# Changing an antibody against a Pseudomonas DUF1654 protein

The binder covers a surface of helices, strands and loops, dotted with positive and hydrophobic side chains, on a DUF1654 domain-containing protein from Pseudomonas.

Target: MRTSPSFSTTPPHTYERIGHRLRDLVSAPKAQRLQCVTVRRLKEEDPADWRRVINEIAGTAGVKVEDLGNEAYRIAWSDYCDY

Starting antibody Fv: VH: QVQLPESGPRLVKPSETLSLTCSVSGESVGSSRVLWTWIRQHPGKGLEWIGNIIYNGRTYYSPSLKTRLTISIDTSKNQFYLRLNSATAADTAVYYCARFRVPDYEALDDDEDPNVWGQGTTVTVSS VL: DIVMTQSPLSLPVTPGEPASISCRSSQSVLDSNGNNDLDWYLQKPGQSPQLLIYLASKRYSGVPDRFSGSGSGTYFTLKISRVEAEDVGVYYCMQDLHSPPTFGQGTKVEIK

Modelled complex:
Amino acid sequence: MRTSPSFSTTPPHTYERIGHRLRDLVSAPKAQRLQCVTVRRLKEEDPADWRRVINEIAGTAGVKVEDLGNEAYRIAWSDYCDY
Amino acid sequence: QVQLPESGPRLVKPSETLSLTCSVSGESVGSSRVLWTWIRQHPGKGLEWIGNIIYNGRTYYSPSLKTRLTISIDTSKNQFYLRLNSATAADTAVYYCARFRVPDYEALDDDEDPNVWGQGTTVTVSS
Amino acid sequence: DIVMTQSPLSLPVTPGEPASISCRSSQSVLDSNGNNDLDWYLQKPGQSPQLLIYLASKRYSGVPDRFSGSGSGTYFTLKISRVEAEDVGVYYCMQDLHSPPTFGQGTKVEIK
């Protein structure tokens, strides 16, 4: 048994779960056709992990992230994906 | 108010190219968050999505039509176009162009129409 | 392609009676946000299709409250609580979660 169990109300690996969920939303066919998607933190997702994932996306080349308020963001890649 | 009249030949011979124009007024085809879309309605069968184009020229096509299909956009004329090569009788339909605007949130704005369809143009593929 | 199956295909009604139309998708249309990407359209005689319901259950602005949508995943229902003469036409469900977007075959609602 590990010696220091956590009683966090947030499930383990929330950071990875948020990343997976946002990857699913970005890769959805409608989002790919439009080159943008709007995302919002779900109630069960840890706010610190949410901010961490959003910050990592905002630091990605070719991606814009706009803060819409109330923990919602528009993720767009159309302005950097012109061919 | 946005309007999208379709135009083009109403009769197309088999093996020839079906070509249509959507003339947009009331909004620029350069608008973001809009899927400039072609949809057709077959006699007695219903609606089929054909493809779309966005402001920067990026296209997405129905897999069943992709090998014969070209959609293009001309921002200077505020138009977008449909070309469907090697027409057959199965391509006989009413063709609609449409403006599908995707909102930033789940709720649609009262002041925005989420889609606007043209009135449709009938294209018959026949000898 | 995702197959959208509507039932019934023809629905004769008497004005003032309720109507119900079902739409079944061959795969779930529930997205990672928990939204069902399922729309309902009405095409009145001689007109282009118009949006009634989006995200399975949300009524578009200006659509009378006698129209309601419900369901999740693979099975959806459009209900008209009291059919009016202006409600005649062909009703289509559409999914846009999976590529390509696909429509149901349509349900023709007409006065009997």

All structures and binding outcomes here are computed, not measured. Binder residues are marked HC (heavy chain) or LC (light chain) and numbered sequentially along each chain. Each mutant is built on and compared with the working design, the best so far.

## 1. HC D104E and LC N33E

HC D104 in CDR-H3 salt-bridges target R74; LC N33 in CDR-L1 hydrogen-bonds to target R21. What do glutamates do here?

Prediction: The pair is expected to be tolerated, leaving the working design in place. Both glutamates form salt bridges with those arginines, but a lost backbone hydrogen bond to target T38 may offset any gain.

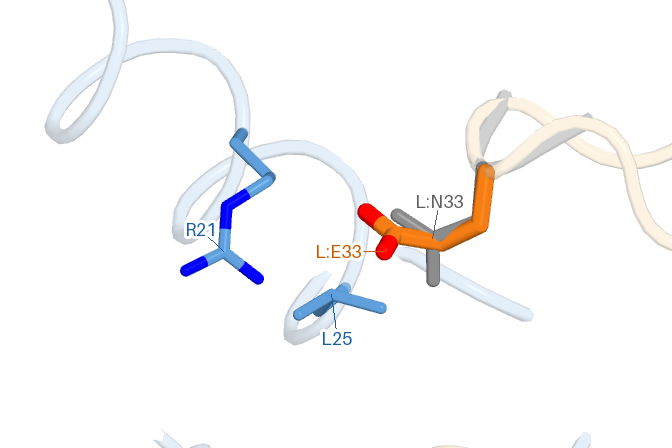
LC N33E near target R21 and L25, with the old binder laid onto the new pose (old side chain gray, new orange, target blue). Dashes in these pictures mark polar contacts in a single prediction; the text goes by what most predictions agree on, which may be fewer bonds.

## 2. HC V34L and HC N52D

HC V34 grazes target L34, and HC N52 in CDR-H2 hydrogen-bonds to target R33. Does adding bulk and charge matter?

Prediction: Predicted binding is about the same, and neither change is kept. The leucine remains peripheral. The aspartate salt-bridges target R33, but HC W49 and LC P101 stop packing there, perhaps cancelling the benefit.

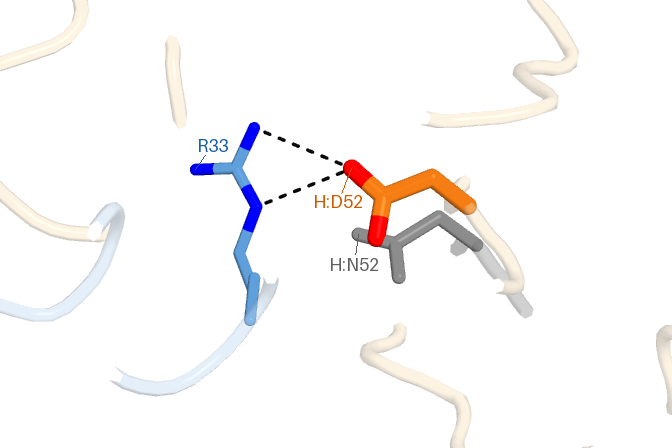
HC N52D beside target R33.

## 3. HC I54L and LC N33I

HC I54 rests against target Q35, while LC N33 contacts target R21 and L25. How does this mutant fare?

Prediction: Predicted binding is weaker, so it is dropped. No reliable pose emerges. Isoleucine cannot make the side-chain hydrogen bond to target R21, a possible but unconfirmed cause.

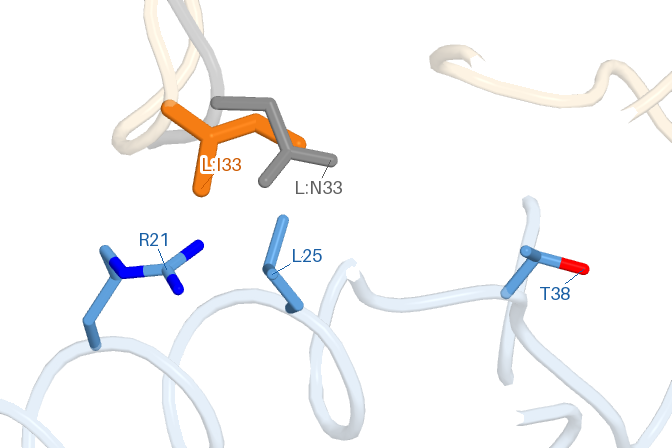
LC N33I near target R21, L25 and T38, with the mutant laid onto the earlier pose.

## 4. HC Y105F and LC D37S

HC Y105 brushes target R40, and LC D37 salt-bridges target K30. What follows from removing a hydroxyl and a charge?

Prediction: The changes are predicted to be harmless, but are not adopted. The phenylalanine packs against target T38, V39, R40 and A72, possibly compensating for the serine's lack of steady contact.

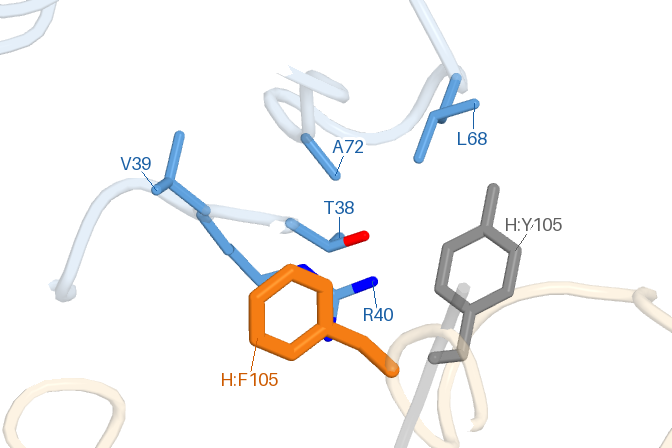
HC Y105F with target T38, V39, R40, L68 and A72.

## 5. HC Y60K and LC S99A

HC Y60 lies against target R33 and hydrogen-bonds to the target Q32 backbone. LC S99 in CDR-L3 touches target P29. What happens with lysine and alanine?

Prediction: This pair is expected to hurt and is discarded. The pose is too uncertain to interpret, though lysine could plausibly repel target R33.

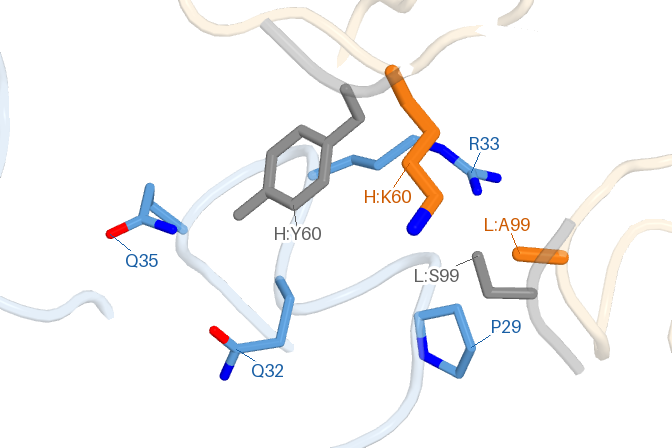
HC Y60K and LC S99A with target P29, Q32, R33 and Q35.

## 6. HC Y55T and HC R58K

HC Y55 hydrogen-bonds to target S78, and HC R58 leans on target Q35. What do smaller side chains do?

Prediction: Little difference in binding is expected, and the working design stands. Lysine preserves the packing, while threonine only skims target Y80, suggesting that the lost hydrogen bond is dispensable.

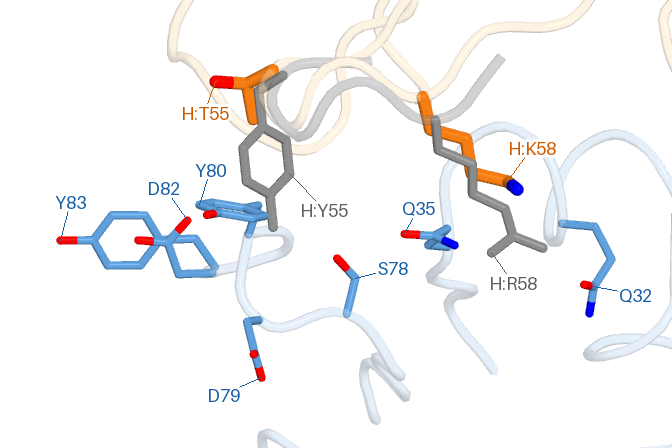
HC Y55T and HC R58K near target Q32, Q35, S78 and Y80.

## 7. LC S32A and LC S99Y

These serines pack against target L25 and P29, respectively. How do alanine and tyrosine compare?

Prediction: Predicted binding is much stronger, and this mutant becomes the working design. LC A32 retains its packing and gains a backbone hydrogen bond to target R21. LC Y99 spans target P29 and R33. Aromatic rings suit proline surfaces, but either change could supply the gain.

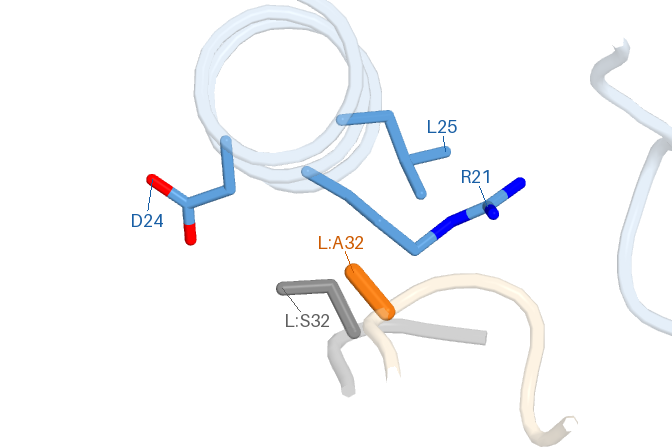
LC S32A beside target R21, D24 and L25.

## 8. HC I54T and HC Y60F

HC I54 touches target Q35, and HC Y60 now packs only on target R33. What comes of changing their polarity?

Prediction: The pair is predicted to be advantageous and joins the working design. HC F60 keeps the ring contact, while HC T54 hardly reaches the target. Nearby HC R58 gains a hydrogen bond to the target Q32 backbone and packs on target Q35 again, so the benefit may be indirect.

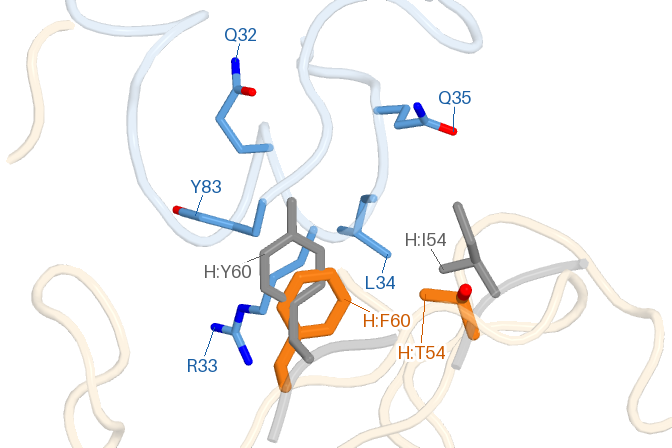
HC Y60F and HC I54T near target Q32, R33, L34 and Q35.

## 9. HC R58W and LC Y99L

HC R58 hydrogen-bonds to the backbone of target Q32 and R33; LC Y99 covers target P29. How do tryptophan and leucine fare?

Prediction: They are expected to hurt badly and are dropped. Both still pack, against target Q35 and P29 respectively, but the arginine's hydrogen bonds vanish. That loss, or the missing tyrosine ring, may be responsible.

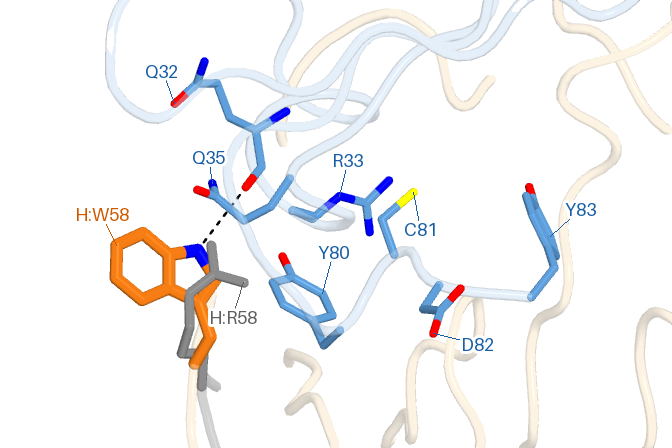
HC R58W near target Q32, R33 and Q35.

## 10. HC L35W and HC E106D

HC L35 in CDR-H1 nestles against target R33 and L34, and HC E106 salt-bridges target R40. What if one grows and the other shrinks?

Prediction: Predicted binding is far weaker, so neither change stays. The salt bridge survives and tryptophan also reaches target K30, but HC R33 loses contact with target C36 and R74. The larger ring may displace its loop.

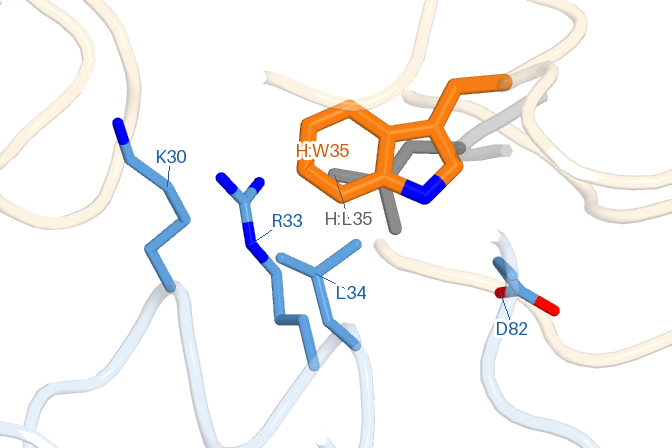
HC L35W with target K30, R33, L34 and D82.

## 11. HC R58L and HC F60D

HC R58 holds the target backbone, and HC F60 lies on target R33. What do leucine and aspartate bring?

Prediction: The mutant is predicted to be very harmful and is set aside. Aspartate salt-bridges target R33, but HC N52 and LC D96 lose their bonds to it, and leucine cannot hydrogen-bond as the arginine did. The new bridge seems poor compensation.

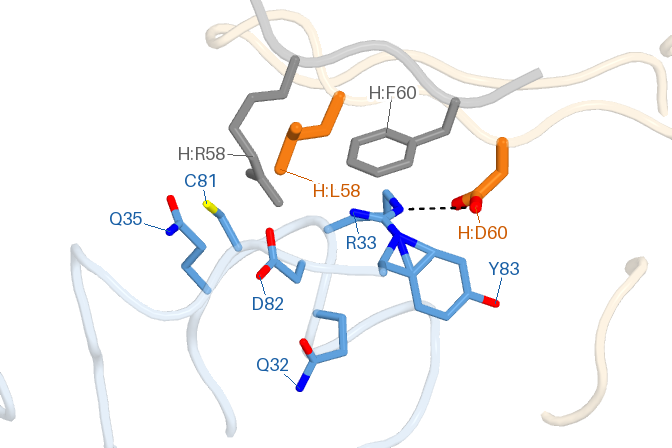
HC R58L and HC F60D near target Q32, R33 and Q35.

## 12. HC D104I and LC A32S

HC D104 bonds to target T38 and R74, while LC A32 contacts target R21 and L25. What is the effect of isoleucine and serine?

Prediction: The pair is predicted to be severely damaging and is not kept. Serine maintains the alanine's contacts. Isoleucine packs on target R74 and Y83 but loses both the salt bridge and the backbone hydrogen bond, making it the likelier cause.

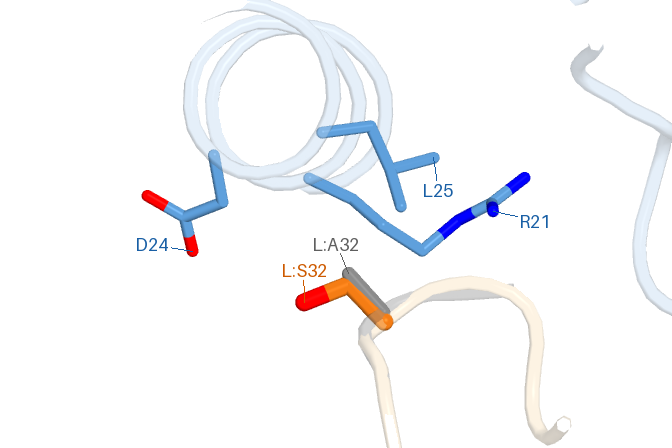
LC A32S beside target R21, D24 and L25.

## 13. LC D37V and LC P101S

LC D37 pairs with target K30, and LC P101 just reaches target R33. How does this combination fare?

Prediction: Much weaker binding is predicted, and the working design remains. Neither replacement makes steady contact, and HC R58 loses its bond to target Q32. Because mutant 4 tolerates losing the same salt bridge, valine's shape or the missing proline may also matter.

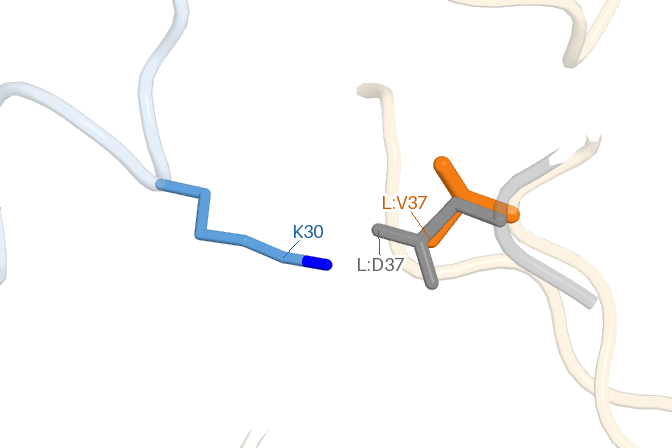
LC D37V near target K30.

## 14. LC A32M and LC N35W

LC A32 sits against target L25, while LC N35 has no lasting target contact. What do larger side chains do?

Prediction: They are expected to hurt and are left out. Methionine adds packing on target R21 and D24, and tryptophan on target T38 and R40. HC V102 leaves target K30, but the contacts offer no clear explanation.

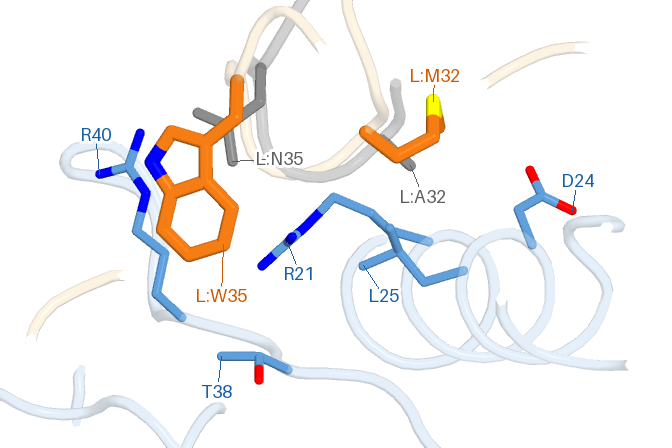
LC A32M and LC N35W with target R21, D24, L25, T38 and R40.

## 15. HC N56A and HC R58Q

HC N56 grazes target Q35, and HC R58 bonds to the adjacent target backbone. How do alanine and glutamine compare?

Prediction: The changes are predicted to be highly damaging and are discarded. Alanine packs on target Y80, and glutamine hydrogen-bonds to target Q35 instead. As in mutants 9 and 11, losing the arginine's backbone bonds may be costly.

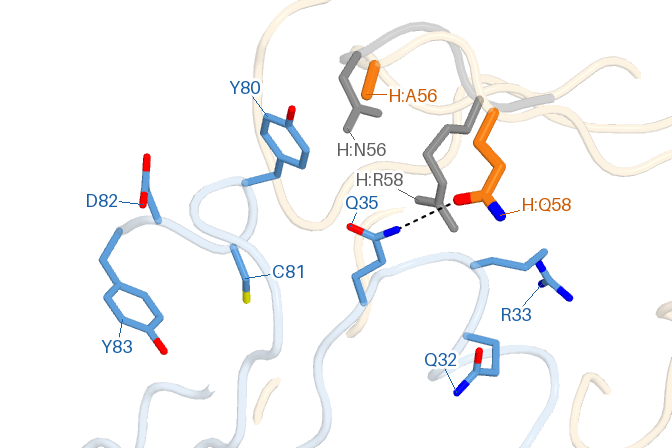
HC R58Q and HC N56A near target Q32, R33, Q35 and Y80.

## 16. LC L97Y and LC Y99F

LC L97 brushes target P29, and LC Y99 packs against it. What happens with tyrosine and phenylalanine?

Prediction: Predicted binding is essentially unchanged, and neither is adopted. The tyrosine stays marginal. Phenylalanine covers target P29 and R33, suggesting that the hydroxyl of LC Y99 is unnecessary.

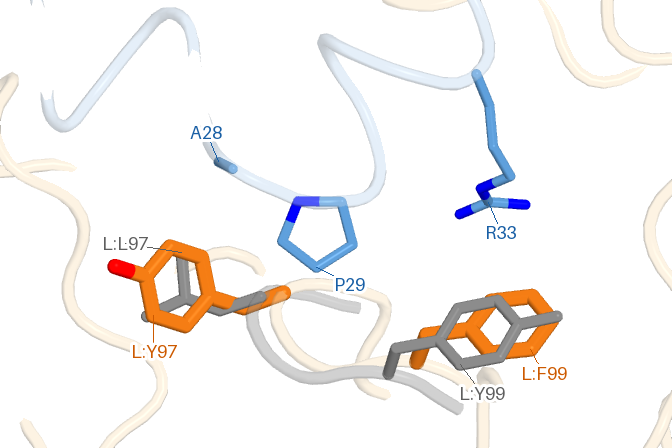
LC Y99F and LC L97Y with target A28, P29 and R33.

## What the target wants

Mutant 8 is the best overall, carrying LC S32A, LC S99Y, HC I54T and HC Y60F. Its modelled interface is confident, and its predicted binding is far stronger than the starting design's.

Final design: VH: QVQLPESGPRLVKPSETLSLTCSVSGESVGSSRVLWTWIRQHPGKGLEWIGNITYNGRTFYSPSLKTRLTISIDTSKNQFYLRLNSATAADTAVYYCARFRVPDYEALDDDEDPNVWGQGTTVTVSS VL: DIVMTQSPLSLPVTPGEPASISCRSSQSVLDANGNNDLDWYLQKPGQSPQLLIYLASKRYSGVPDRFSGSGSGTYFTLKISRVEAEDVGVYYCMQDLHYPPTFGQGTKVEIK

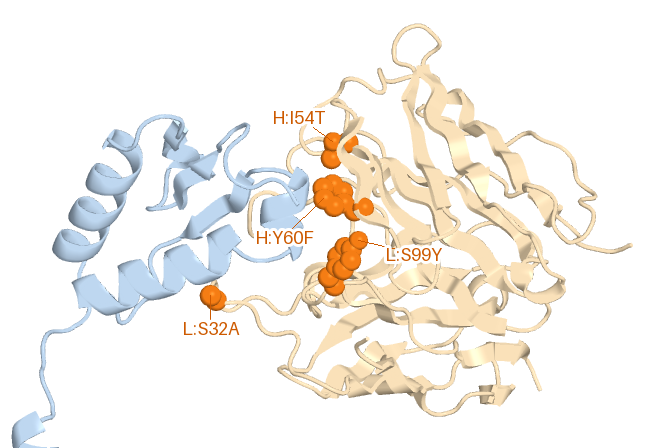
The final complex, with the target pale blue, the binder pale orange and changed side chains as orange spheres.

Changes come in pairs, so individual preferences are inferences. The predictions favor surrounding target R33 with an aromatic ring at HC 60, leucine at HC 35, and the polar partners HC N52 and LC D96. They also favor HC R58 against the target backbone, an aromatic at LC 99 over target P29, and small LC A32 beside polar LC N33 at target R21 and L25.

Acidic side chains suit the positive surface: HC D104 meets target R74, HC E106 meets target R40, and LC D37 and LC D96 meet target K30.

The predictions argue against charge at HC 60, neutral replacements at HC 58, a hydrophobic residue at HC 104, and extra bulk at HC 35 or in CDR-L1. New contacts alone do not ensure stronger predicted binding.